Scientist: The target is a cystatin domain-containing protein from Eumetazoa, with this sequence: MLRGGIGEVKPATPEVQELCNQLKADAEKHSGENYDEFVALEYKTQVVAGTNYFIKVCVGSESYIHLRVYQPLPHTKQPPQLSSCQMSKAKHDEISYF

The starting minibinder is: GEEEELSEERTKEFIRLIREAKKKAPPDSILYRILENALKSLKTGEGSARSILAYVIAVLRRARRDNPAFREAFKALLKILNR

The two are predicted to dock like this:
């Protein structure tokens, strides 16, 4: 059942923000932008062999992007990976699974 | 890195400021939930108080653009981080 643990939007946390901080440079490379602001606000997760995070990030006044981040299982000791970005998102755009 | 815990006094001030900021946030907003979770983490001792403070400051830095009422809380929290 995917709906019990997936599809629920959650407020971001210091841990989610740190995840975003680790991938900020990758996101900038993907977008061609230089982000002075990079604040995670909310996210959804999807359980895989690890976790996919779908995170709404504020990058400026009325400027939002959505990040898809794959976090491998902790015992693998592998770093998170930026899987995809959606640019030019609005404040109230719902987080999709992409 | 440097393990510099917030003093008991600074942590109490941090908690007080979050509570005041939470009163100004709409109860059904993401901001309200972020602030509420920060209070819970500080109360249970889960996570680093410095990490929670840094994140709350970043969120309030953004929030003060939409609602000037958060400017005082932002400034006060920034002082705690920098002391």
């Amino acid at each position: 059942m995917l709906r019990g643990g997936i599809g629920e939007v959650k407020p971001a946390t210091p841990e989610v923000q740190e995840l975003c901080n680790q991938l900020k440079a990758d996101a900038e490379k993907h977008s061609g932008e230089n982000y002075d602001e990079f604040v995670a606000l909310e996210y959804k997760t999807q359980v895989v062999a690890g976790t996919n995070y779908f995170i709404k990030v504020c990058v400026g006044s009325e400027s939002y992007i959505h990040l898809r981040v794959y976090q491998p299982l902790p015992h693998t000791k592998q770093p998170p990976q930026l899987s995809s970005c959606q640019m030019s998102k609005a404040k109230h755009d719902e987080i999709s699974y992409f | 890195g440097e393990e510099e815990e917030l003093s008991e006094e600074r942590t109490k001030e941090f908690i007080r400021l979050i509570r005041e900021a939470k009163k100004k946030a709409p109860p059904d907003s993401i901001l309200y939930r972020i602030l509420e979770n920060a209070l819970k983490s500080l109360k249970t001792g889960e996570g680093s108080a410095r990490s929670i403070l840094a994140y709350v400051i970043a969120v309030l830095r953004r929030a003060r653009r939409d609602n000037p009422a958060f400017r005082e809380a932002f400034k006060a929290l920034l002082k705690i981080l920098n002391r």

Every structure and outcome here is computed, and none has been confirmed by experiment.

What does I30->M/I52->L do to the binder?

Colleague: Computed binding is essentially unchanged, so the starting design remains the incumbent. In the binder's second helix, M30 keeps isoleucine's contacts with target P11 and E42 and also reaches V9. In the third helix, L52 rests against target P14, which I52 only grazed. These hydrophobic exchanges add contact without an evident benefit.

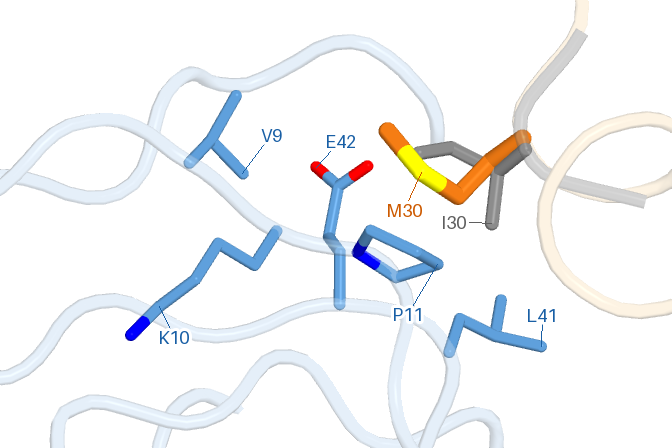
I30->M near target V9, P11 and E42, with the old side chain gray, the new one orange and target residues blue. In every panel, a dashed line is a polar contact in that particular model; the text counts only contacts that most of the models share.

Scientist: And A58->S/V59->W/D66->N, all in the third helix?

Colleague: Computed binding goes down sharply, and the variant has no reliable placement on the target. Binder A58 and V59 skimmed target V39, while D66 sat near the like-charged target E62. Removing that charge seems harmless, so bulky tryptophan or polar serine beside a hydrophobic strand residue is the likelier problem, though neither is isolated.

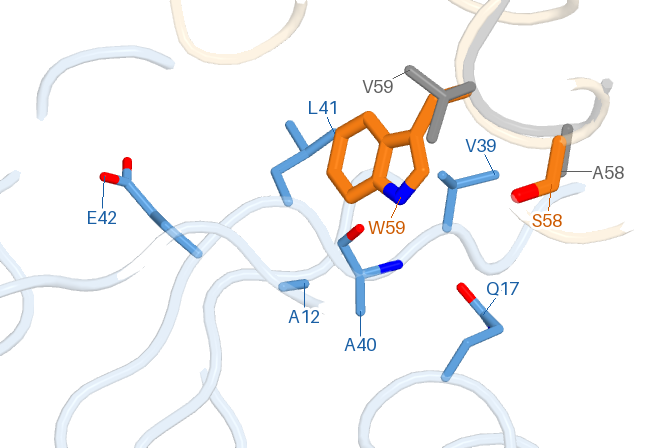
V59->W and A58->S laid onto the incumbent's pose, near target V39, A40 and L41.

Scientist: How about I30->T/S51->L/Y55->H?

Colleague: That is predicted to diminish binding. T30 trades contact with target P11 for L41 and hydrogen-bonds to E42, while L51 reaches target E18. H55 still lies against target A12, T13, P14 and Q17, but lacks the tyrosine's hydrogen bond to the backbone of A40. That loss may outweigh the gains, since histidine is shorter and has no hydroxyl.

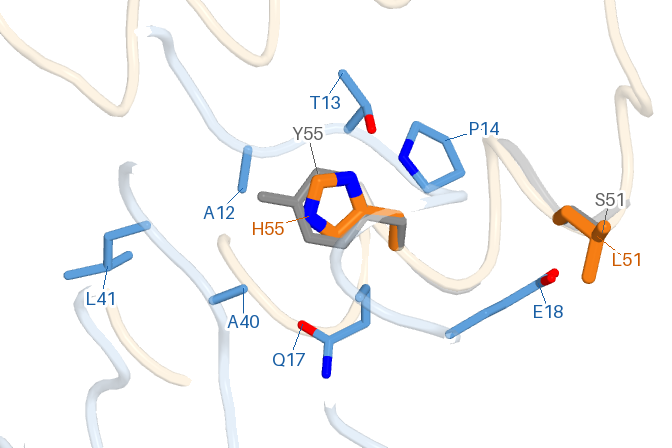
Y55->H and S51->L near target P14, Q17, E18 and A40.

Scientist: What happens with I34->F/R62->K?

Colleague: Computed binding falls steeply, leaving no trustworthy arrangement of the complex. Binder I34, in the second helix, touched target P11. R62, in the third, lay along target L41 and C58 and hydrogen-bonded to Y64. Phenylalanine may be too large for its spot, and lysine may not reproduce arginine's contacts while remaining positive near target K91. Either could be responsible.

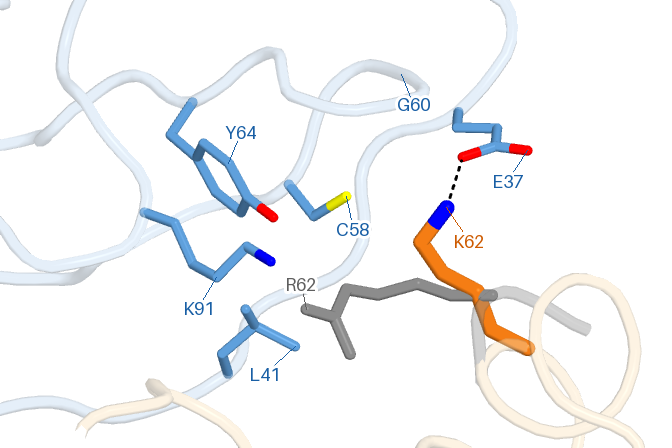
R62->K near target L41, C58, Y64 and K91.

Scientist: Then I30->V/I34->L/Y55->T?

Colleague: This is predicted to diminish binding greatly, and where the binder sits becomes uncertain. Valine and leucine are conservative changes beside target P11. Threonine is far smaller than tyrosine and probably cannot both cover the start of the target's helix and reach the A40 backbone. That makes it my main suspect.

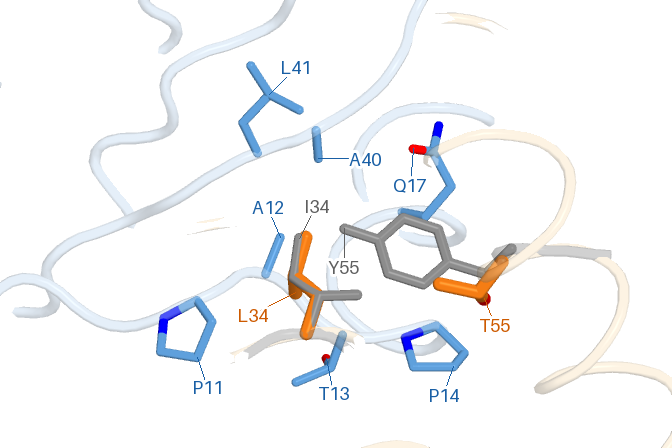
Y55->T and I34->L laid onto the incumbent's pose, near target P11, P14, Q17 and A40.

Scientist: What about I30->T/R33->K?

Colleague: Computed binding goes up, and this becomes the incumbent, carrying both substitutions forward. T30 again meets target L41 and hydrogen-bonds to E42, while K33 touches target P11 as arginine did. A hydroxyl plausibly suits the neighboring carboxylate better than isoleucine's hydrocarbon does, although the gain belongs to the pair.

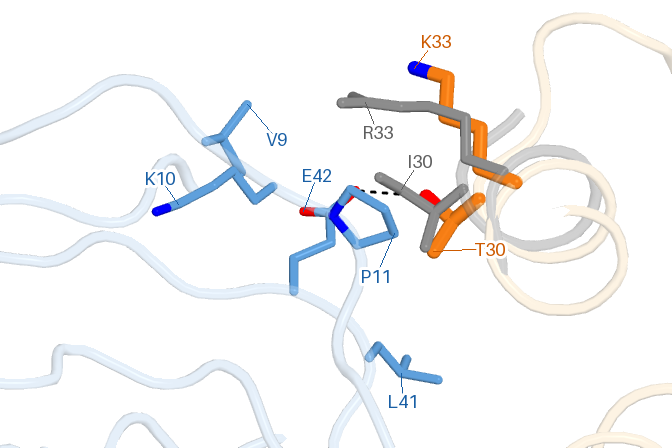
I30->T and R33->K near target P11, L41 and E42.

Scientist: From there, I52->F/R65->A?

Colleague: Computed binding holds about level, and the incumbent stays. F52 contacts target P14 just as I52 does. A65, late in the third helix, gives up the salt bridge to target E37. Elsewhere, binder R62 loses its hydrogen bond to target Y64 but meets E37, and binder N37 and S51 pick up target P11 and P14, respectively. Either the bridge contributes little or these shifts compensate.

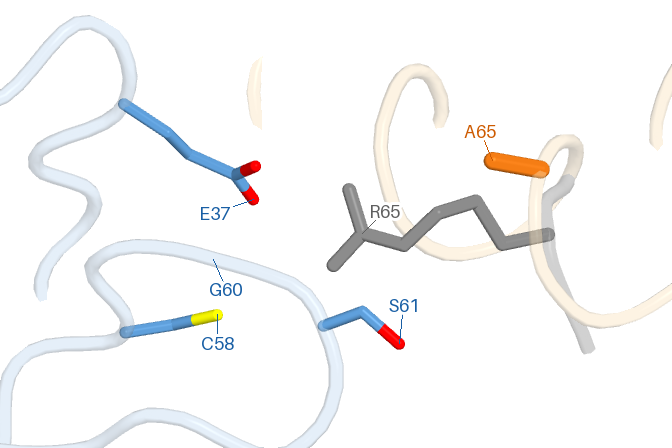
R65->A near target E37 and S61.

Scientist: What comes of R62->V/D66->E/P68->A?

Colleague: The trio is predicted to boost binding, so all three pass into a new incumbent. V62 gives up the hydrogen bond to target Y64, but nestles against V39 and C58 and removes a positive charge near K91. E66, longer than the aspartate that hardly reached target K91, forms a salt bridge with it. Position 68, in the fourth helix, has no lasting target contact either way. Better matching of both charge and hydrophobic surface is a reasonable reading, but the shares are unknown.

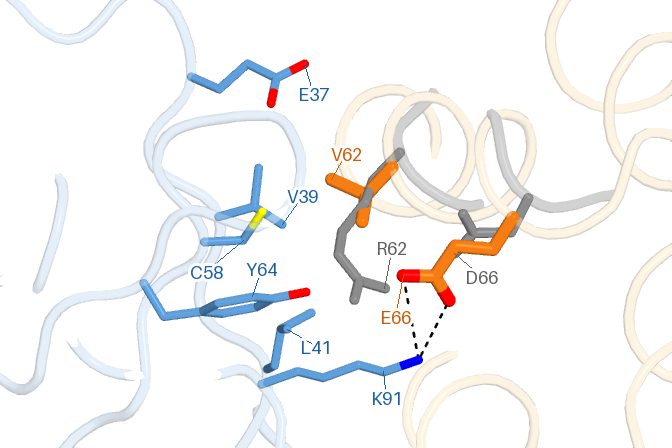
R62->V and D66->E near target V39, C58, Y64 and K91.

Scientist: And I34->F/N37->G/R65->K?

Colleague: Computed binding goes down heavily, with no dependable docking. In the incumbent, I34 lies against target L41, and binder N37 hydrogen-bonds to the backbone of target P11 and A12 while touching T13. R65 pairs with target E37 and touches S61. Glycine removes the amide and can destabilize a helix, and lysine has less reach than arginine. Phenylalanine at 34 again accompanies a large drop, which suggests crowding without proving it.

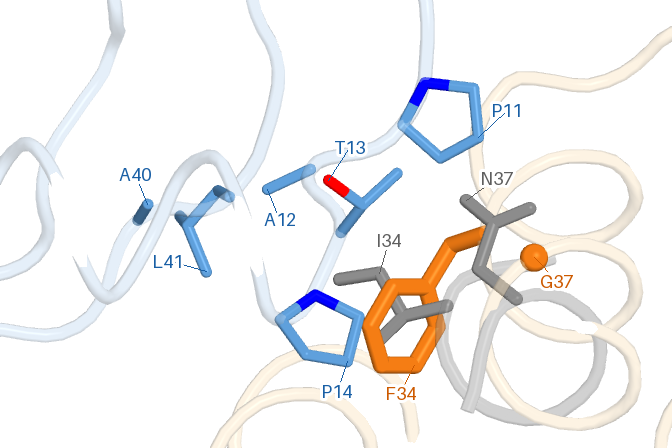
I34->F and N37->G near target P11, A12, T13 and L41.

Scientist: How does I34->A/A58->S/R65->L fare?

Colleague: It is predicted to diminish binding severely, and no clear binding mode emerges. Alanine would strip away much of the hydrophobic contact with target L41, serine puts a hydroxyl beside target V39, and leucine cannot pair with target E37. Since losing that bridge was tolerated earlier, I lean toward positions 34 and 58 as the cause.

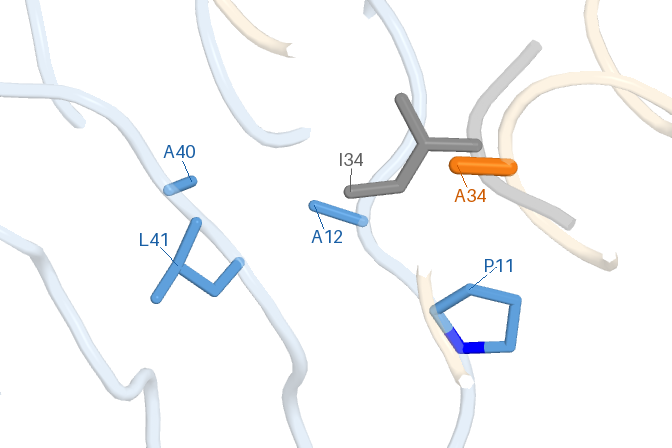
I34->A near target P11 and L41.

Scientist: What about K33->R/A38->Q, both in the second helix?

Colleague: Computed binding hardly moves, so neither is kept. R33 touches target P11 as lysine does, and Q38 makes fuller contact with target P14 than alanine. Binder N37 loses its backbone hydrogen bonds and its contact with target T13, while T30, I34 and Y55 gain target L41, P11 and A12, respectively. The interface seems able to trade one set of contacts for another.

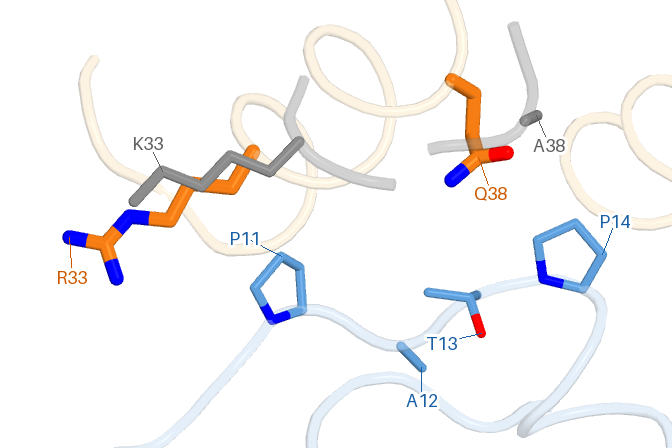
K33->R and A38->Q near target P11 and P14.

Scientist: And N37->E/E66->R?

Colleague: Computed binding goes down. The binder's new E37 makes no persistent contact, forfeiting the asparagine's hydrogen bonds to target P11 and A12. R66 still touches target K91, but puts like charges together where there was a salt bridge. Binder I34 also leaves target L41, though other contacts form. Because the previous variant shed the asparagine's bonds at little cost, the charge reversal looks the likelier cause.

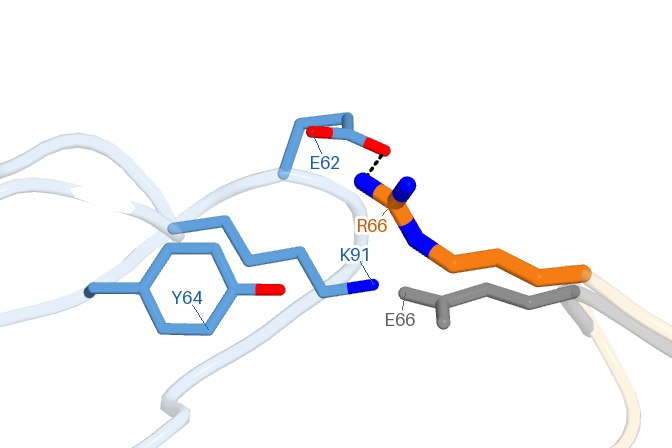
E66->R near target E62 and K91.

Scientist: What does S51->N/Y55->N/E66->I do?

Colleague: It brings a large fall in computed binding, and the binder's position is unresolved. S51 only brushed target E18, so it had little contact to lose. Asparagine at 55 removes the ring that covered target T13, P14 and Q17, and isoleucine at 66 cannot form a salt bridge with target K91. Both losses probably matter.

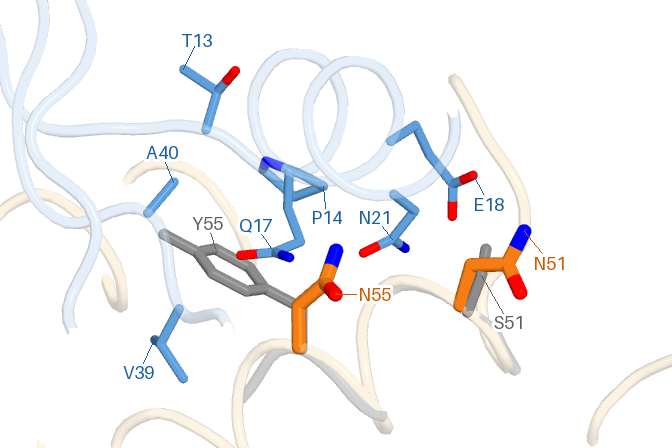
Y55->N and S51->N laid onto the incumbent's pose, near target P14, Q17, E18 and A40.

Scientist: How about A38->Q/I52->T?

Colleague: Computed binding stays much the same, as does the incumbent. Q38 gains contact with target P14 while the smaller T52 mostly withdraws from it, so the two may offset each other. Binder I34 shifts from target L41 to P11, Y55 adds target A12, and A58 settles against target V39. Binder N37 again loses its backbone hydrogen bonds without an evident net penalty.

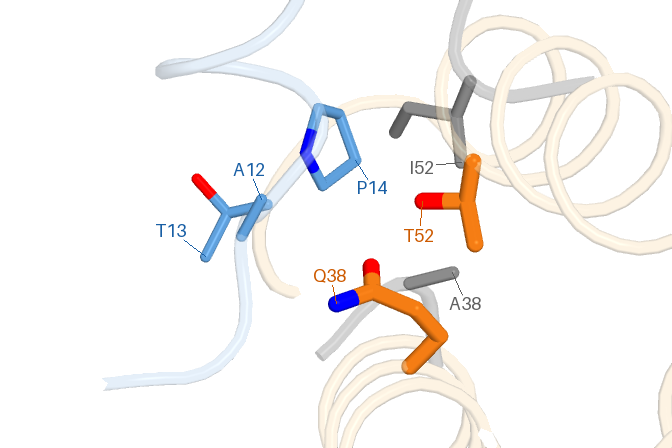
A38->Q and I52->T near target A12, T13 and P14.

Scientist: What about K33->S/Y55->W/R61->P?

Colleague: Computed binding goes down a long way. S33 still touches target P11, and P61, like the arginine, only skims target E37. W55 covers target A12, T13, P14 and Q17 but lacks the hydrogen bond to A40. Binder V59 gains target V39, and N37 loses target T13. These contacts hardly explain so large a drop. Proline may also disturb the third helix, since it has no backbone NH to donate.

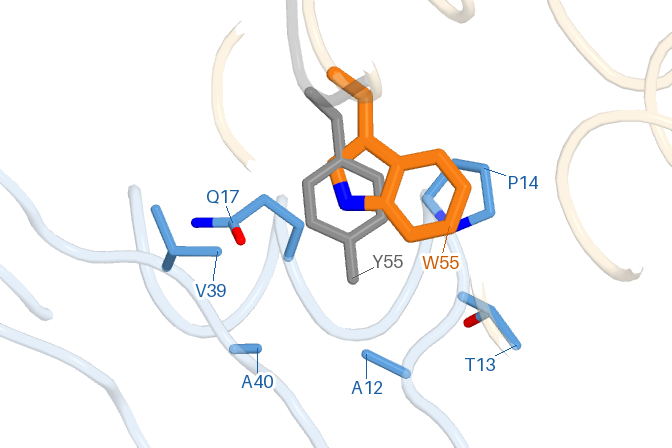
Y55->W near target T13, P14, Q17 and A40.

Scientist: And Y55->R/R65->K?

Colleague: Those are predicted to diminish binding drastically, with no credible placement remaining. Arginine replaces the flat ring beside target P14 with a flexible, charged chain that may struggle to reproduce the hydrogen bond to A40. Lysine at 65 keeps a charge suited to target E37, so position 55 seems the likelier cause, although K65 also appeared in another heavy loss.

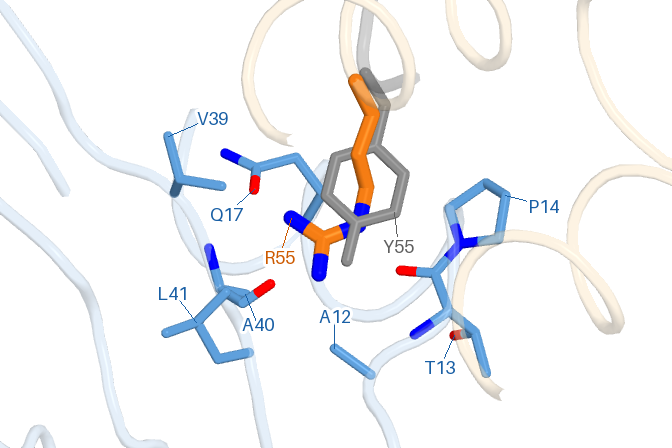
Y55->R laid onto the incumbent's pose, near target P14, Q17 and A40.

Scientist: Which design comes out best overall?

Colleague: The incumbent with I30->T/R33->K/R62->V/D66->E/P68->A. Its computed binding is far above that of the starting design, and its interface is predicted with confidence. Its sequence is: GEEEELSEERTKEFIRLIREAKKKAPPDSTLYKILENALKSLKTGEGSARSILAYVIAVLRVARRENAAFREAFKALLKILNR

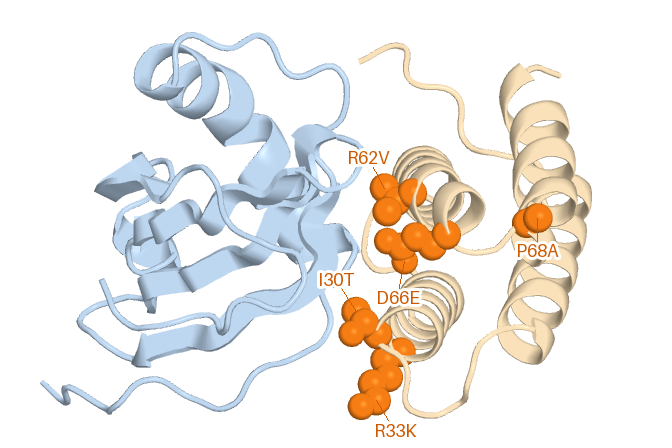
The whole final complex, with the target pale blue, the binder pale orange and side chains that differ from the start as orange spheres.

Scientist: What does this target want from a binder?

Colleague: The predictions favor tyrosine at binder position 55, covering target T13, P14 and Q17 and hydrogen-bonding to the A40 backbone. Every variant replacing it lost ground, though each carried other substitutions too. They also favor isoleucine at 34 against target L41, threonine at 30 to hydrogen-bond with target E42, a compact hydrophobic residue at 62 against target V39 and C58, and glutamate at 66 opposite target K91.

Binder N37 and R65 supply polar contacts that appear more expendable. Position 33 accepts lysine or arginine beside target P11, while 38 and 52 tolerate some variety around target P14.

The predictions argue against positive charge near target K91, a much larger or smaller side chain at binder position 34, serine at 58 or tryptophan at 59 beside target V39, and proline or glycine within the contacting helices. All of these cautions are inferred from substitutions made in combination.